Target, a LuxR C-terminal-related transcriptional regulator from Priestia (possibly one domain of it): MDQKEELLIGIENVLCLASDLVKEVDRLERVEEECKFLKEQLFLHQFTEPERKVFTLALDGHSVSEMEKILFKGRSTIKKQRQSIMRKLQVSSMQEAIQKMREICSNMYSENGIFSYESRRDFI

Starting binder, a nanobody numbered sequentially along its chain: QVQLVESGGGLVQPGGSLRLSCAASGSSSRIGLMGWYRQAPGEQRESVASMFSVGMTIYADSVKGRFTISRDNAKNTVALQMNSLKPEDTAVYYCHASSPRRGVRAEYWGQGTQVTVSS

Here is the predicted structure of the unmutated complex.
Amino acid sequence: MDQKEELLIGIENVLCLASDLVKEVDRLERVEEECKFLKEQLFLHQFTEPERKVFTLALDGHSVSEMEKILFKGRSTIKKQRQSIMRKLQVSSMQEAIQKMREICSNMYSENGIFSYESRRDFI
Amino acid sequence: QVQLVESGGGLVQPGGSLRLSCAASGSSSRIGLMGWYRQAPGEQRESVASMFSVGMTIYADSVKGRFTISRDNAKNTVALQMNSLKPEDTAVYYCHASSPRRGVRAEYWGQGTQVTVSS
Repeated sequence: MDQKEELLIGIENVLCLASDLVKEVDRLERVEEECKFLKEQLFLHQFTEPERKVFTLALDGHSVSEMEKILFKGRSTIKKQRQSIMRKLQVSSMQEAIQKMREICSNMYSENGIFSYESRRDFI
Repeated sequence: QVQLVESGGGLVQPGGSLRLSCAASGSSSRIGLMGWYRQAPGEQRESVASMFSVGMTIYADSVKGRFTISRDNAKNTVALQMNSLKPEDTAVYYCHASSPRRGVRAEYWGQGTQVTVSS
């Protein structure tokens, strides 16, 4: 077997390994996205279904005017839903509500995962 | 990029039924909201029915009880079962999808399919 054939076989083996790694990375990214989605759904479960609809549209960047058209509800009703969410989370804006969800969902992994480094005990 | 392909429109008599279907292709990210809009000649496009990926639904009052939206998240398809059709339902129906994209909402529209309810 000459040197060119050995080199070509080696290159093919590397390309096969790279292809397998790309497939595994894609799979892990999908699993990670699903975990993030499930954490968000668990967080949103504390709200009523109308509140979850408003929160989800706010996460996606919809304005109150867009929500009126999508939900078939008046501005005052949507503002009441936003106020109820903010009251339940003890925040003063929907931007703060979204940030609080992101913080809680991020910490949920560190409190309940393999690496829960007693983050509660380290605060003091 | 996401492409939406609609099917199932046509001509039907009042009281009849049609099923619209829409498939989304080319998306590597979760599509959050999928649904249907319609536009009659000389009117603005209006929302008819929408469905979140988690199964929450939204219907216009004019179609409640007659139309049913359904969704297959694995295939990224959304369907609209339209029963008890009325002449007022005559319009071009558009599939719509919305998803976040790196902090910016992305909106996608189908080409439209004609639904005509006439004797």

The site is mostly helical, with loop residues G61, H62 and F72 alongside. It mixes nonpolar side chains, such as the target's F37, L57, I70 and L71, with charged ones, such as K53, D60 and E66. The binder meets it with all three CDR loops and a little framework. Every structure and binding change described here comes from computation, not from observation. Each trial makes replacements in the reference, the best binder so far, and is judged against it.

Trial 1 makes L33Q in CDR1 and Y59V in CDR2. L33 rests against the target's I70, while Y59 only grazes its F72. With these introduced, predicted affinity falls sharply. The variant has no dependable pose, so its contacts are unknown. A polar amide may be a poor partner for isoleucine, though losing the tyrosine could also matter.

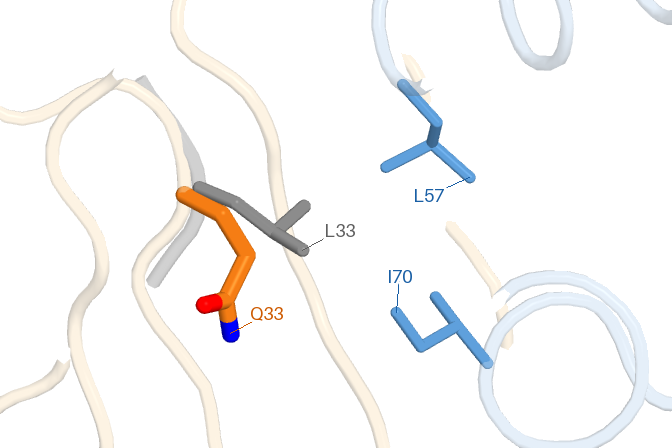
L33Q, laid onto the reference pose near target L57 and I70, with the old side chain gray, the new one orange and target residues blue. The close-ups each come from a single predicted structure, whose polar contacts are dashed; the description keeps to bonds found in a majority of the models.

Trial 2 pairs V54T in CDR2 with R105Y in CDR3. V54 lies against target F37 and Q41. R105 touches target D60 and H62, hydrogen-bonds to the G61 backbone and forms a salt bridge with E66. Incorporating the pair is expected to reduce affinity. No reliable pose emerges, but uncharged tyrosine cannot make that salt bridge, a plausible cost.

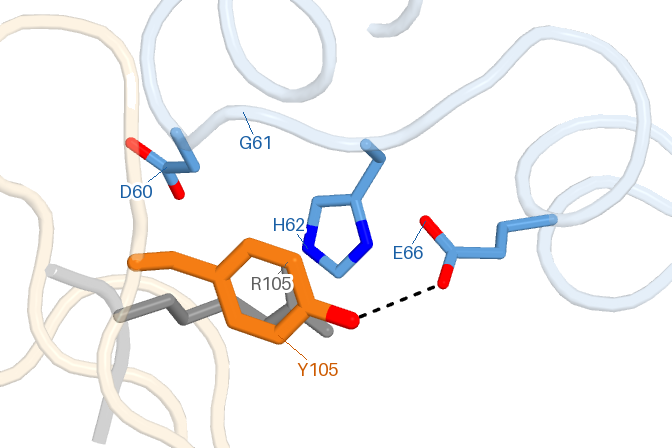
R105Y beside target D60, G61, H62 and E66.

Trial 3 makes R30G and R105G, removing the CDR1 arginine that leans on target F37 and the CDR3 arginine that reaches target E66. The predicted consequence for complex formation is a loss. The binder's placement becomes uncertain, perhaps because glycine has no side chain to reach either partner.

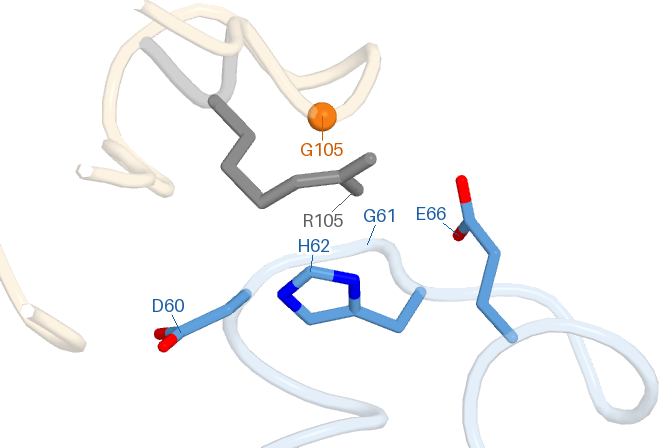
R105G with target D60, G61, H62 and E66.

Trial 4 combines F52V in CDR2 with S98N in CDR3. F52 sits against target K53, T56 and L57, whereas S98 just brushes target H62. With both in place, computed affinity drops steeply, and no convincing pose remains. Valine probably cannot fill the aromatic ring's space, although S98N may share the blame.

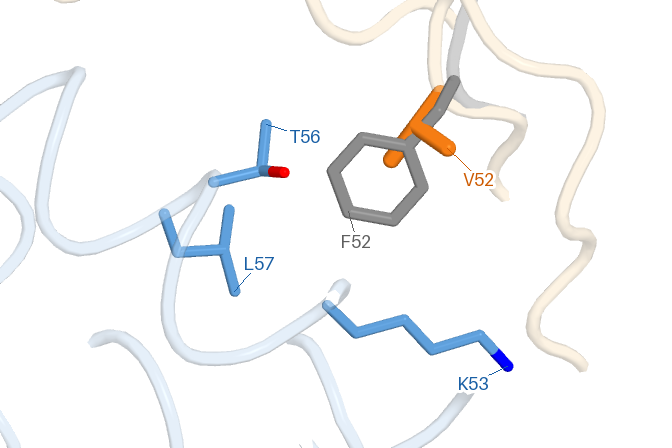
F52V, laid onto the reference pose, near target K53, T56 and L57.

Trial 5 makes R30G with P100V. R30 contacts target F37, and P100, in CDR3, presses on target D60. These replacements are predicted to weaken binding. The pose is unresolved, so we cannot tell whether the missing arginine or the branched valine is responsible.

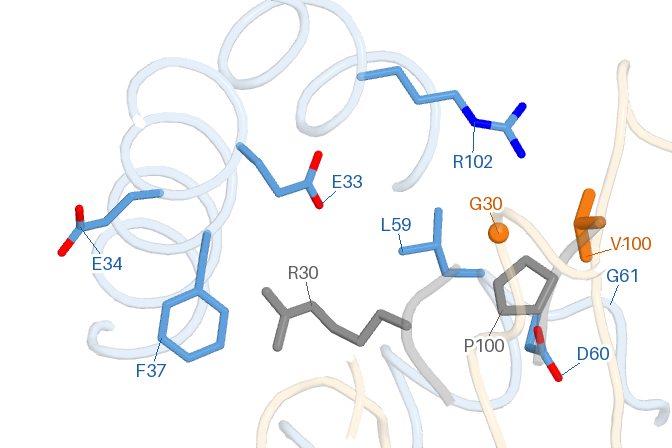
P100V and R30G, with target residues including E34, F37 and D60.

Trial 6 makes I58V and P100A. I58, in CDR2, nestles among target K53, I70, L71 and F72, and P100 meets target D60. The predicted effect is a large gain, and this variant becomes the reference. V58 gives up I70 but keeps the other partners, and A100 still meets D60. These contacts do not explain the gain; smaller or less constrained residues may let the loops settle better. In this reference, R30 also forms a salt bridge with target E34.

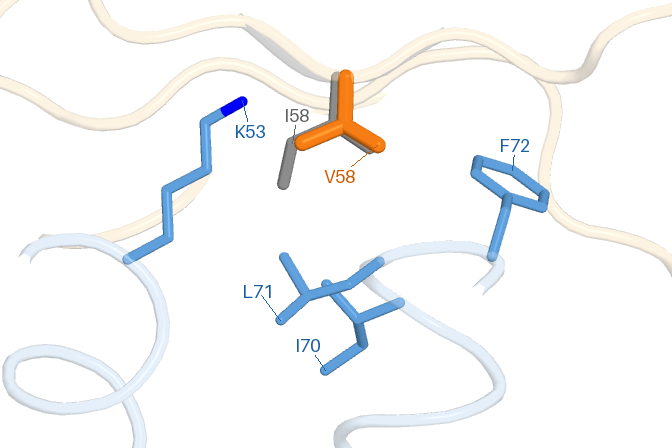
I58V among target K53, I70, L71 and F72.

Trial 7 introduces R30F and R105L. R30 engages target E34 and F37, while R105 now hydrogen-bonds to target G61 and H62 and still pairs with E66. Modelled affinity falls a long way, and the complex has no trustworthy pose. Hydrophobic bulk seems a poor substitute for positive charge opposite these glutamates.

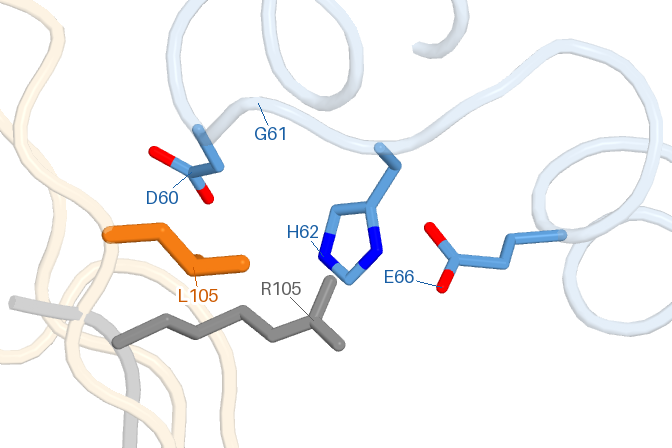
R105L facing target D60, G61, H62 and E66.

Trial 8 makes R30I and R105K, replacing the same partners of target E34 and E66. The pair is expected to lower affinity. I30 has no lasting contact with the target. K105 keeps the E66 salt bridge and touches G61 and H62, but no longer hydrogen-bonds to them. Charge alone may not replace arginine's broad hydrogen-bonding group, though the loss at position 30 could equally explain the result.

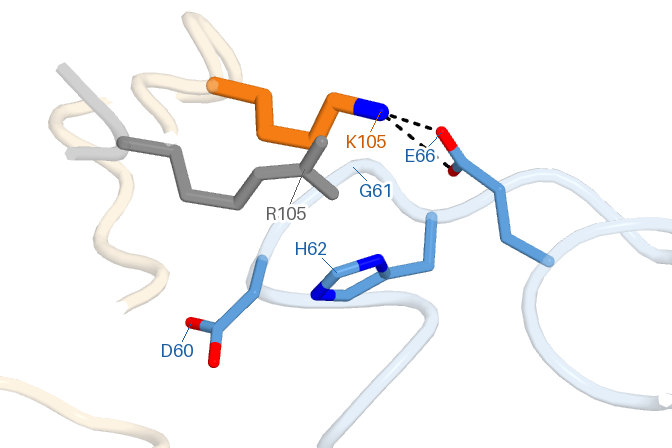
R105K near target D60, G61, H62 and E66.

Trial 9 combines V58A with R105Y. V58 touches target K53, L71 and F72, and R105 holds target G61, H62 and E66. The computed result is weaker binding. A58 loses K53, and Y105 merely rests on H62. Elsewhere, binder F52 reaches target L71 and binder R102 forms a salt bridge with target E33, but these apparently do not make up for the losses.

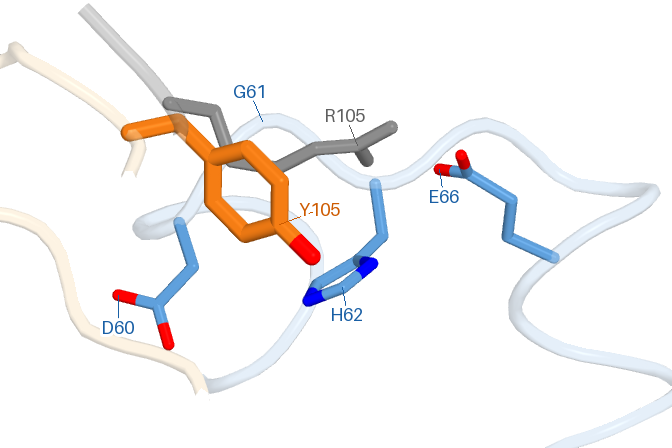
R105Y alongside target D60, G61, H62 and E66.

Trial 10 makes L33I and S98I, where L33 contacts target I70 and S98 skims target H62. With these introduced, predicted affinity falls sharply, and no pose can be assigned with confidence. Isoleucine is as hydrophobic as leucine but branches closer to the backbone, so shape may matter at 33. Alternatively, position 98 may have little room for a larger residue.

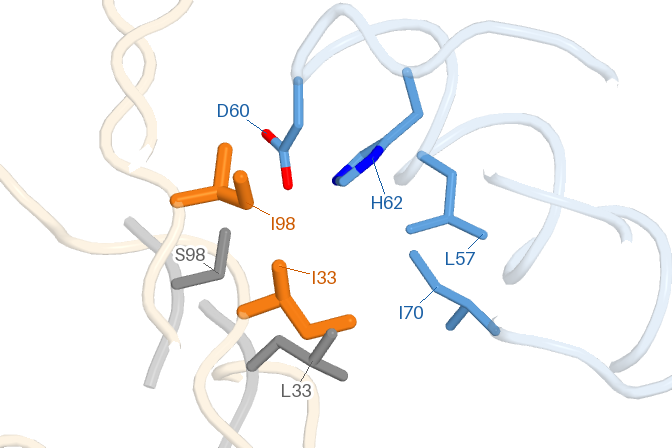
L33I and S98I with target L57, D60, H62 and I70.

Trial 11 makes S29F in CDR1 and V54N. S29 has no persistent target contact, and V54 lies against target F37 and Q41. Incorporating them is predicted to boost affinity, and both carry forward into the reference. F29 also stays largely clear of the target, while N54 keeps the packing and adds a hydrogen bond to Q41. Two amides can donate and accept hydrogen bonds with each other, making this the likelier source of the gain, though it is not tested alone.

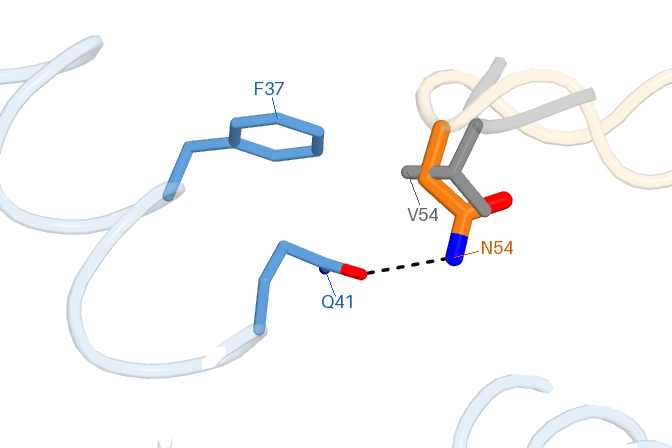
V54N next to target F37 and Q41.

Trial 12 pairs M56E in CDR2 with A100S. M56 stretches along target E49, R52 and K53, and A100 meets target D60. The predicted consequence is no real difference, so the reference stays. E56 forms a salt bridge with R52 but loses K53 and sits near the like-charged E49, effects that may cancel. S100 still touches D60, and binder F29 now leans on target E33.

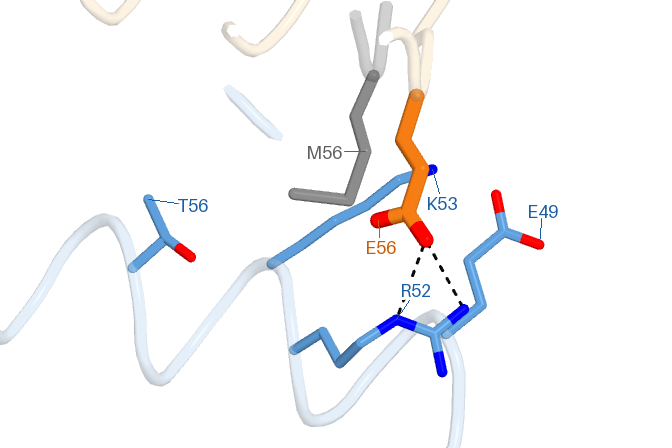
M56E among target E49, R52, K53 and T56.

Trial 13 makes G32S in CDR1 and S99G in CDR3. G32 scarcely reaches target D60, and S99 has no stable target contact. With both introduced, modelled affinity rises, and this becomes the reference. S32 hydrogen-bonds to D60 and G99 comes just within reach of it, while binder R105 stops packing on target H62. A small hydroxyl suits a nearby carboxylate, and glycine may help the adjacent loop accommodate it.

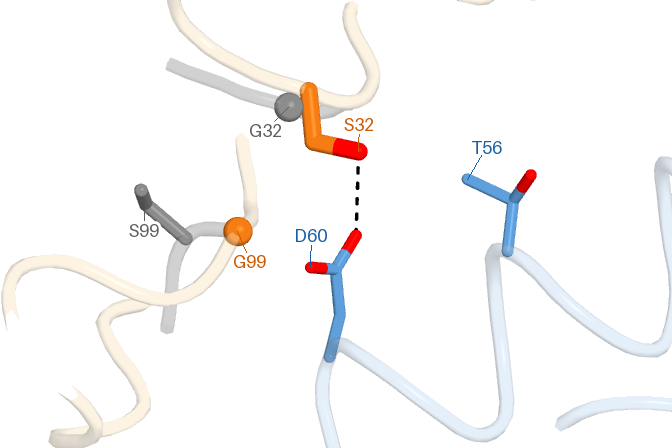
G32S and S99G near target T56 and D60.

Trial 14 combines S32K with R105Y. S32 hydrogen-bonds to target D60, and R105 engages the target's G61 backbone and E66. The pair is expected to reduce affinity greatly, and no credible pose is found. Lysine complements aspartate in charge but may be too long here, and tyrosine again removes the charge facing E66.

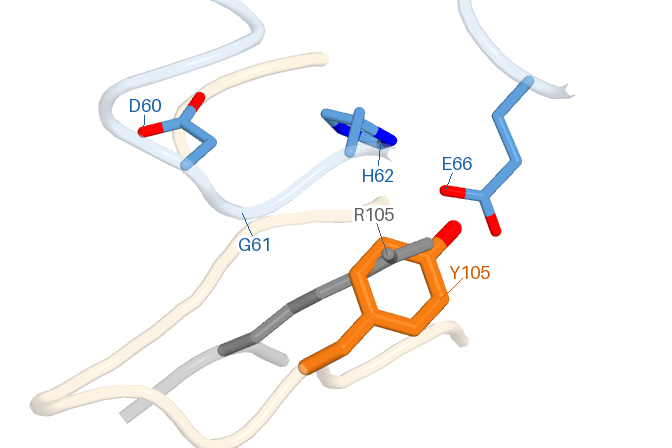
R105Y shown with target D60, G61, H62 and E66.

Trial 15 makes S32F and M56K, replacing the serine bonded to target D60 and the methionine along target E49, R52 and K53. The predicted effect is a large loss, with the pose left in doubt. Phenylalanine cannot supply serine's hydrogen bond and may crowd the site, while lysine would bring positive charge close to R52 and K53.

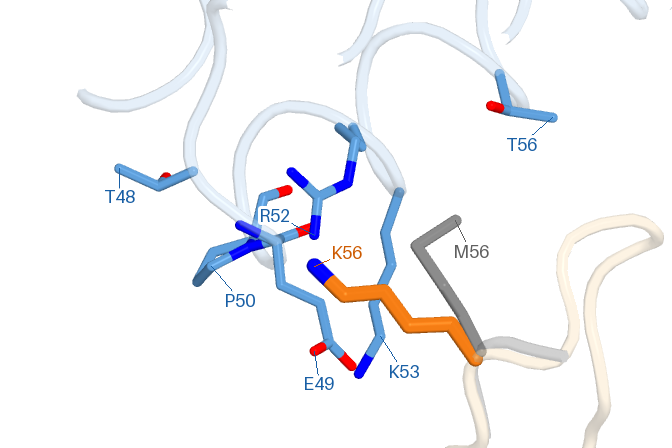
M56K, laid onto the reference pose, with target residues including E49, R52 and K53.

Trial 16 makes L33M and A100G. L33 contacts target I70, and A100 now only lightly touches target L59 and D60. Computed affinity falls. M33 keeps I70 and adds target L57, G100 grazes D60, and binder R105 regains target H62. However, binder R30 loses both E34 and F37 on the target. A shift in the loops may therefore cost more than the added packing earns.

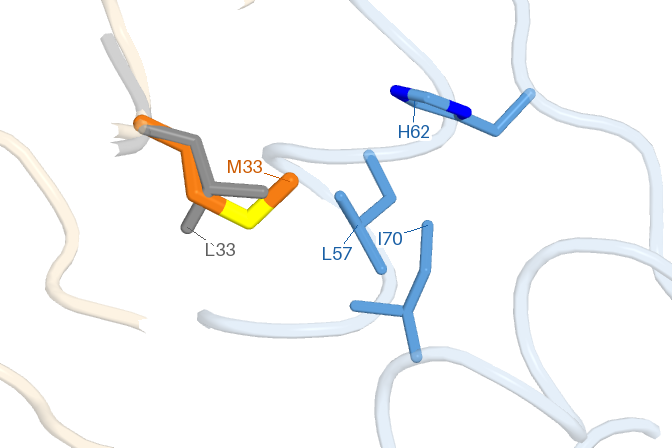
L33M beside target L57, H62 and I70.

Trial 17 pairs F29S with R105Y. F29 just brushes target E33, while R105 bonds to target G61 and E66. Incorporating these is predicted to reduce affinity. S29 brushes E33 much as before, but Y105 only lies against D60 and H62. Losing the hydrogen bond and salt bridge is the more evident explanation.

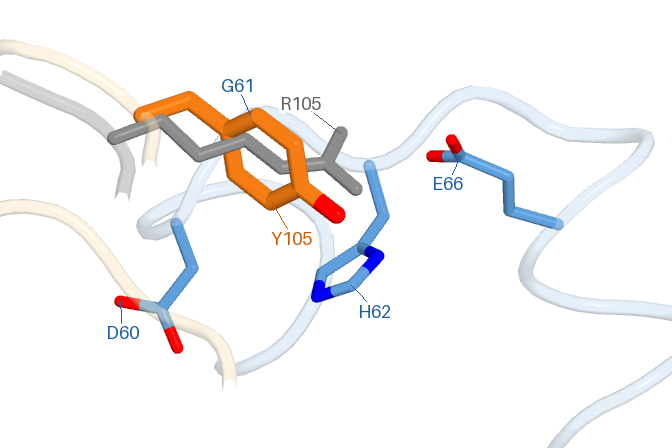
R105Y set against target D60, G61, H62 and E66.

The best design overall comes from trial 13 and carries S29F, G32S, V54N, I58V, S99G and P100A. It is predicted to bind far better than the starting nanobody, and its interface is modelled with confidence.

Final binder: QVQLVESGGGLVQPGGSLRLSCAASGSSFRISLMGWYRQAPGEQRESVASMFSNGMTVYADSVKGRFTISRDNAKNTVALQMNSLKPEDTAVYYCHASGARRGVRAEYWGQGTQVTVSS

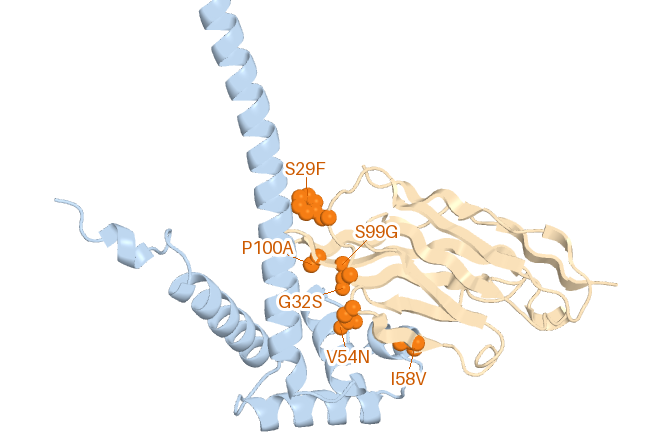
The whole final complex, with the target pale blue, the binder pale orange and side chains that differ from the start as orange spheres.

The predictions favor a binder with a well-fitted nonpolar core. Binder F52 offers an aromatic ring to target K53, T56 and L57, L33 covers target I70, and a modest valine at 58 meets target K53, L71 and F72. Binder T57 adds a backbone hydrogen bond to K53, and framework S47 and A60 lie against F72. At 56, methionine suits the mixed charges of target E49, R52 and K53, and glutamate appears tolerated.

Around that core, the predictions favor specific polar partners: arginine at binder position 30 for target E34 and F37, arginine at 105 for the G61 backbone and E66, serine at 32 for D60, and asparagine at 54 for Q41. Small residues suit 99 and 100, although the variant with glycine at 100 fares worse than its alanine reference.

They disfavor replacing either arginine, changing L33, shrinking F52, cutting 58 down to alanine, enlarging 32 or 98 beyond serine, and placing lysine at 56. Because every trial changes two residues together, each of these preferences is an inference from paired replacements.